Designing a nanobody against a Pirellulaceae DUF7683 protein

The target is a DUF7683 domain-containing protein from Pirellulaceae, and the sequence used may be one domain of it.

Target sequence: MKLERLIRGYDKHTEDVVCEYPLECVPLQEMAAIYPTENDPWMYDCYPINDDSERLLRVHNDFPDLEKDTTDFFIECEASFPVD

The binder is a 117-residue nanobody (VHH), numbered sequentially along its chain rather than by an antibody scheme.

Starting sequence: QVQLVESGGGLVQSGDSLRLSCTASGRIFRRYVMGWYRQAPGKRRELVADIYSGGITNYADSVKGRFTISRDNTKDTVYLQMNSLKPEDTAVYYCNARQIATGEDYWGKGTQVTVSS

The site on the target combines strand residues, including L3, R8, Y10, F74 and E76 to A79, with loop residues such as E15, D40 and Y44 to P48. All structures and binding effects described here are computed, and none has been checked by experiment. Each mutant is built on and compared with the working design, the best sequence so far.

The nanobody mutation G54->E, in CDR2, gives much lower predicted affinity. G54 makes a backbone-to-backbone hydrogen bond with target A79, while the glutamate mutant cannot be placed reliably on the target. This close approach may leave no room for a side chain.

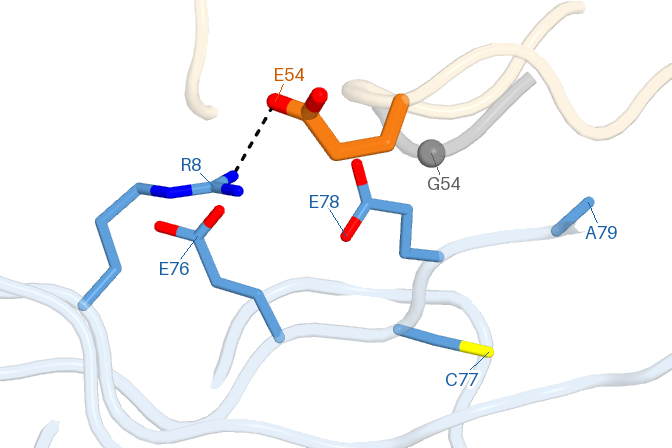
G54->E near target E76 to A79, with the old side chain in gray, the new one in orange and target residues in blue. Dashes in these pictures mark polar contacts in a single prediction; the discussion ignores those that don't recur across predictions.

With Y52->R, also in CDR2, predicted affinity is lower. The tyrosine rests against target Y44 and D45. Arginine keeps the Y44 contact and forms a salt bridge with D45, but nanobody I100 loses its backbone hydrogen bond to that aspartate. The charge pair apparently does not make up for the ring and the lost bond.

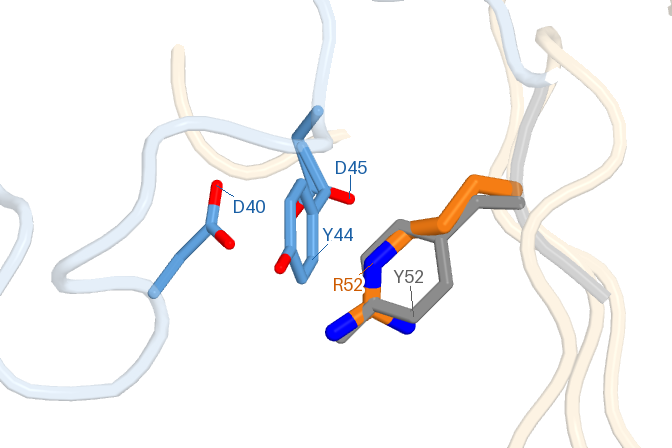
Y52->R with target D40, Y44 and D45.

G54->Y lowers predicted affinity sharply. As with glutamate, no dependable bound arrangement replaces the one hydrogen-bonded to target A79. Tyrosine is uncharged, which points to bulk or backbone geometry as the shared problem.

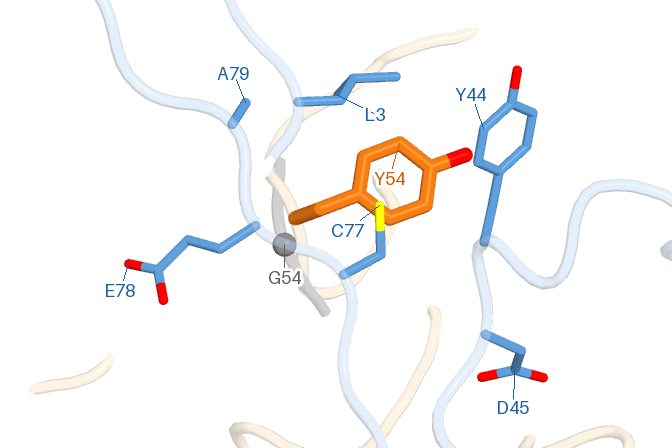
G54->Y with target Y44, C77, E78 and A79.

Predicted affinity is higher with V33->R in CDR1. Both side chains only graze target D45, so the contacts do not explain the result, though a positive charge may suit this acidic loop. R33 joins the working design.

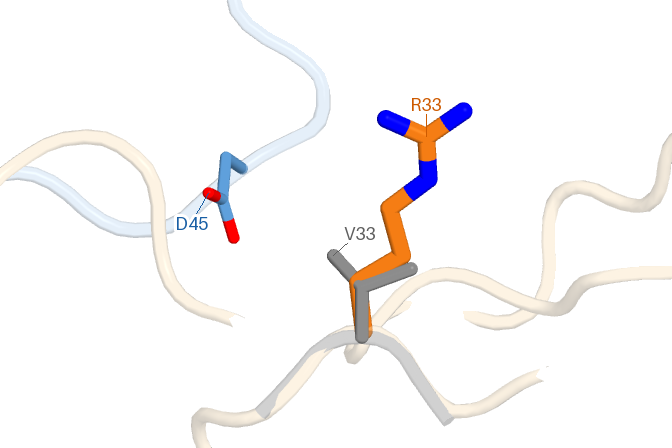
V33->R beside target D45.

For Y52->V, predicted affinity is far lower. Valine still meets target Y44 but no longer packs against D45, and nanobody I100 again loses its hydrogen bond. Nanobody R33 gains salt bridges to target D40 and D45 without rescuing the mutant. Both replacements suggest that the tyrosine helps seat this target loop against CDR3.

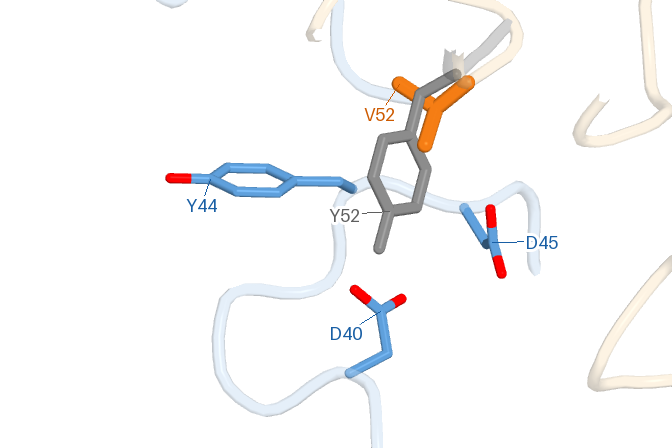
Y52->V with target D40, Y44 and D45.

R30->W in CDR1 brings a large drop in predicted affinity. The arginine lies against target Y10 and V17, despite the nearby like charge of target R8. Tryptophan packs against R8 and V17 but leaves Y10. Nanobody R33 gains a salt bridge to target D45, yet R27 loses its bridge to target E15, and I100 loses both its packing on target D40 and its hydrogen bond to D45. The bulky ring seems to shift the whole interface.

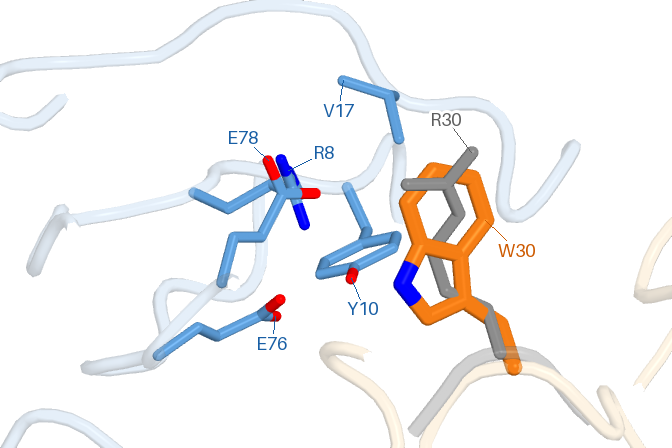
R30->W with target R8, Y10 and V17.

In CDR3, Q99->I leads to lower predicted affinity. The glutamine only brushes target D45, C46 and F74 in the working design, whereas isoleucine packs against C46. Nanobody T102 gains contact with target P48 while I100 loses contact with D40, so branching next to the backbone may reposition the loop.

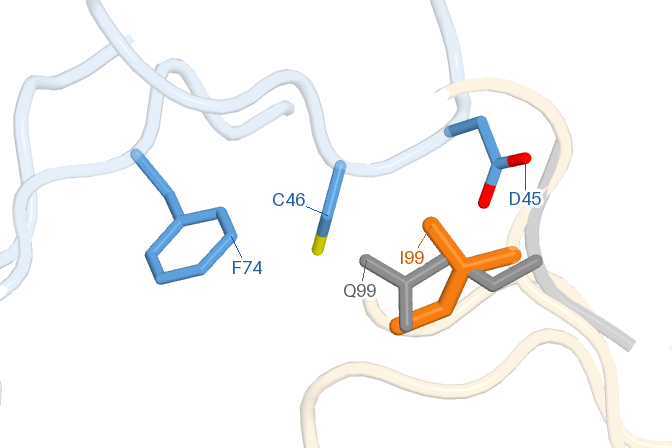
Q99->I with target D45, C46 and F74.

I56->V in CDR2 leaves predicted affinity about the same. Isoleucine touches target L3, Y44 and A79, and the shorter valine keeps only Y44, which suggests that the extra reach adds little. The working design retains I56.

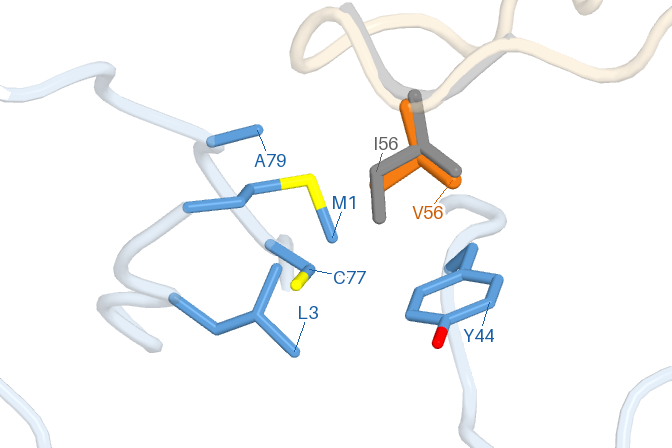
I56->V with target L3, Y44 and A79.

The CDR1 mutation R31->I gives higher predicted affinity. Both residues lie against target Y10, C46 and F74, a largely nonpolar patch that probably suits a hydrocarbon side chain better than a charged one. Nanobody R30 shifts its packing from target V17 to R8, and the salt bridge between nanobody R27 and target E15 disappears. I31 is carried forward.

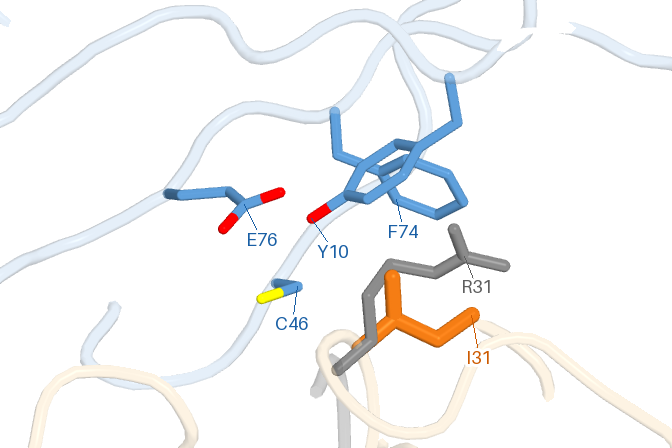
R31->I with target Y10, C46 and F74.

Predicted affinity falls with I31->Q. Glutamine keeps target Y10 and F74 but loses C46. Its amide is costly to strip of water, and this patch probably offers little in return.

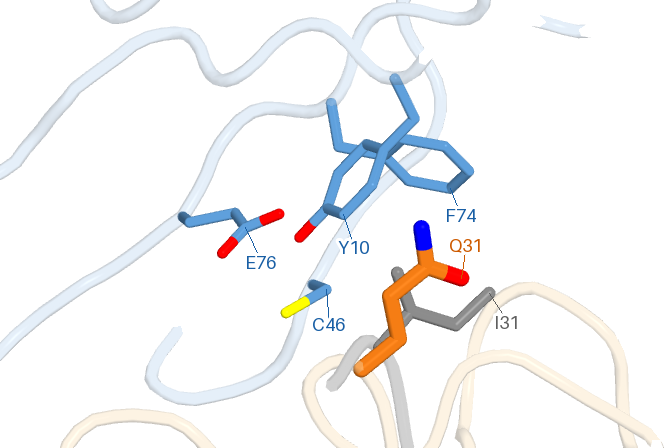
I31->Q with target Y10, C46 and F74.

Q99->L raises predicted affinity. Glutamine, which in the current model hydrogen-bonds to the backbone of target C46, gives way to a leucine packed against that residue. Isoleucine also reached C46, so nonpolar contact alone is an incomplete explanation. Leucine branches farther from the backbone and may fit better, although the two were tried with different residues at nanobody position 31. The working design takes L99.

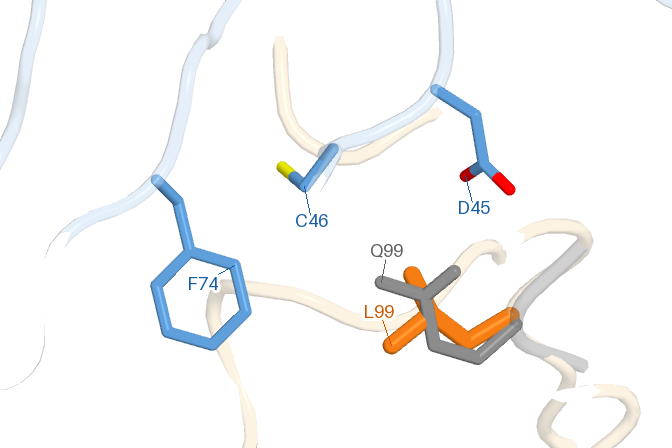
Q99->L with target D45, C46 and F74.

With I31->L, predicted affinity is essentially unchanged. Leucine covers target Y10, C46 and F74 just as isoleucine does, so the branch point seems unimportant here. I31 stays.

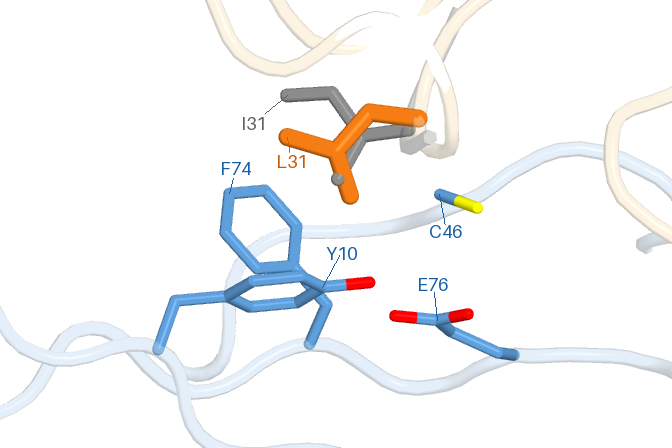
I31->L with target Y10, C46 and F74.

R30->E results in lower predicted affinity. Reversing the charge might be expected to attract target R8, but no salt bridge forms. Where arginine packs against R8 and Y10, glutamate hardly reaches Y10, and nanobody I100 also loses contact with target D40. The arginine's packing, particularly on Y10, appears to outweigh any repulsion.

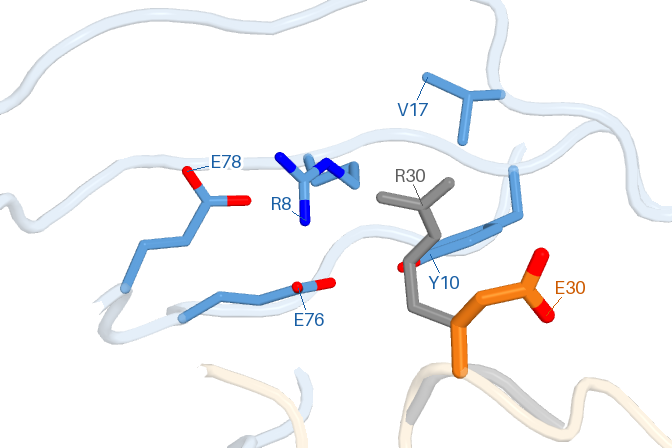
R30->E with target R8, Y10 and V17.

Predicted affinity is lower for I56->D. Isoleucine now sits against target M1, L3, Y44 and A79, while aspartate makes only glancing contact with M1, Y44 and A79. Since valine was tolerated, the likely cost is a charge on a hydrophobic surface, along with the lost packing on Y44.

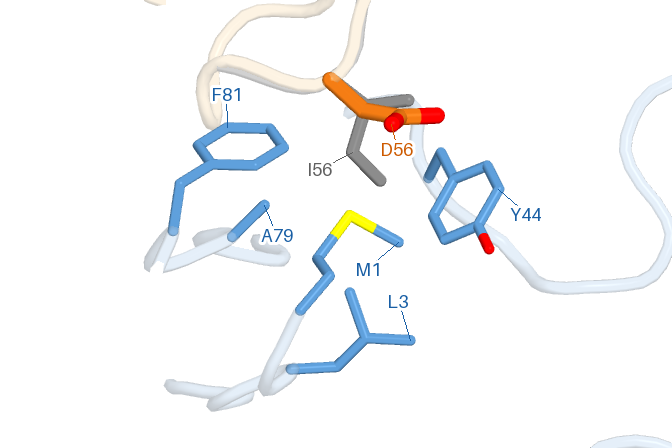
I56->D with target M1, L3, Y44 and A79.

G54->H makes predicted affinity much lower. Histidine packs against target Y44, C77 and E78, but the backbone hydrogen bond to A79 is gone. Acidic and aromatic side chains alike fare poorly here, consistent with glycine letting the two backbones meet.

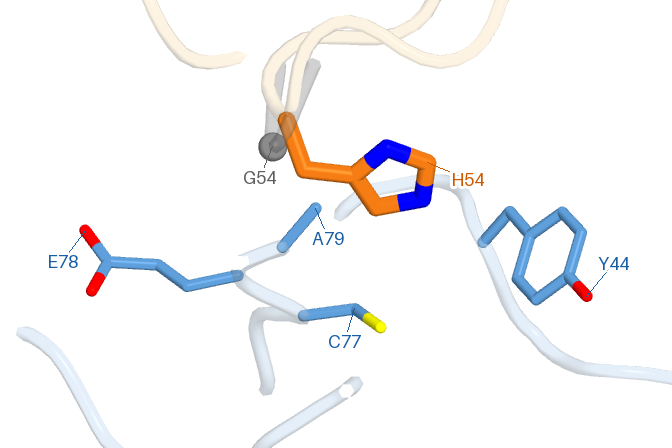
G54->H with target Y44, C77, E78 and A79.

The reversion I31->R lowers predicted affinity. Arginine contacts the same target Y10, C46 and F74, and nanobody R30 regains target V17. The preference for isoleucine therefore holds with L99 present, and probably reflects polarity more than which residues are touched.

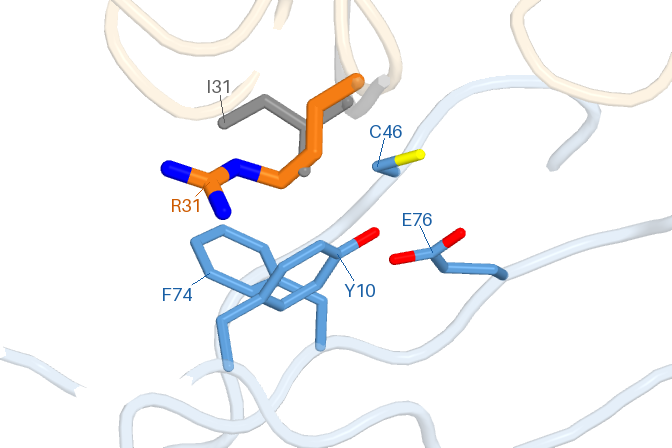
I31->R with target Y10, C46 and F74.

I31->V makes no appreciable difference to predicted affinity. The smaller valine still reaches target Y10, C46 and F74, so aliphatic character seems to matter more than exact size. The working design keeps I31.

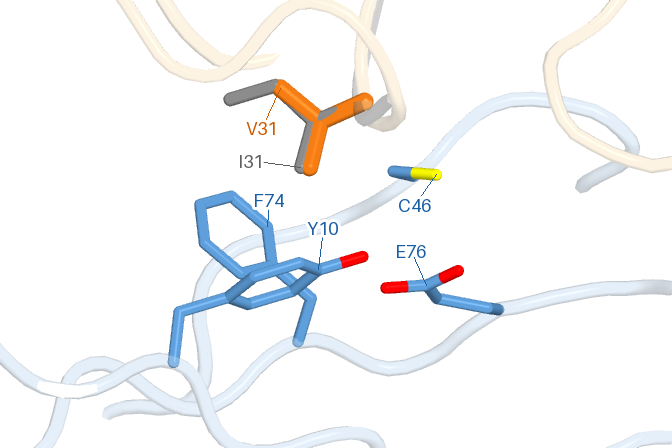
I31->V with target Y10, C46 and F74.

For S53->Y in CDR2, predicted affinity is far lower. Serine lightly touches target C46 and E76, and tyrosine packs against both. However, nanobody I28 loses contact with target Y10, and R30 with target R8. The ring may act as a wedge that lifts CDR1 away.

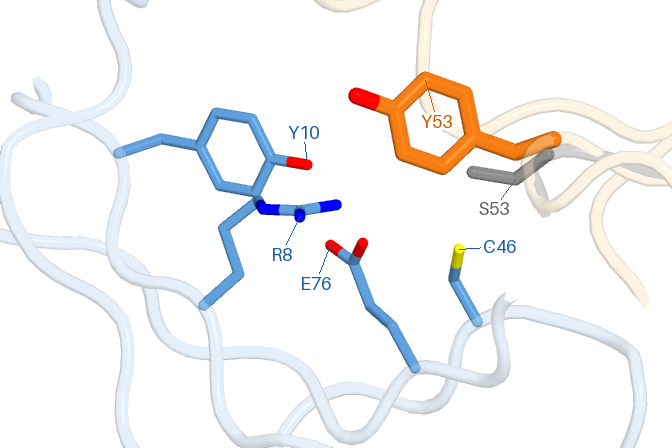
S53->Y with target R8, Y10, C46 and E76.

The best design overall is R31->I/V33->R/Q99->L. Its predicted affinity is much higher than that of the starting nanobody, and its interface is modeled with confidence.

Final sequence: QVQLVESGGGLVQSGDSLRLSCTASGRIFRIYRMGWYRQAPGKRRELVADIYSGGITNYADSVKGRFTISRDNTKDTVYLQMNSLKPEDTAVYYCNARLIATGEDYWGKGTQVTVSS

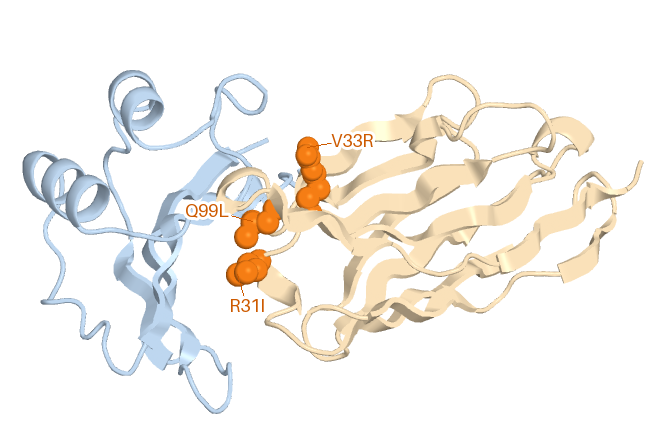
The final complex, with the target in pale blue, the nanobody in pale orange and the side chains of R31->I/V33->R/Q99->L as orange spheres.

The predictions favor a binder that covers the target's nonpolar surface with modest aliphatic side chains. Nanobody position 31 takes isoleucine, leucine or valine against target Y10, C46 and F74, position 99 prefers leucine against C46, and position 56 accepts isoleucine or valine against Y44. They also favor keeping nanobody G54 for its backbone bond to target A79, Y52 against target Y44 and D45, and R30 against target R8 and Y10. Arginine is preferred to valine at nanobody position 33, near the acidic loop, and I100 and A101, never mutated, extend the interface over target D40, D45, Y47 and P48.

The models disfavor polar or charged residues at nanobody positions 31 and 56, large rings at 30 and 53, and every side chain tried at 54. A new salt bridge or packing contact does not ensure higher predicted affinity, especially when it comes with the loss of a backbone hydrogen bond to target A79 or D45.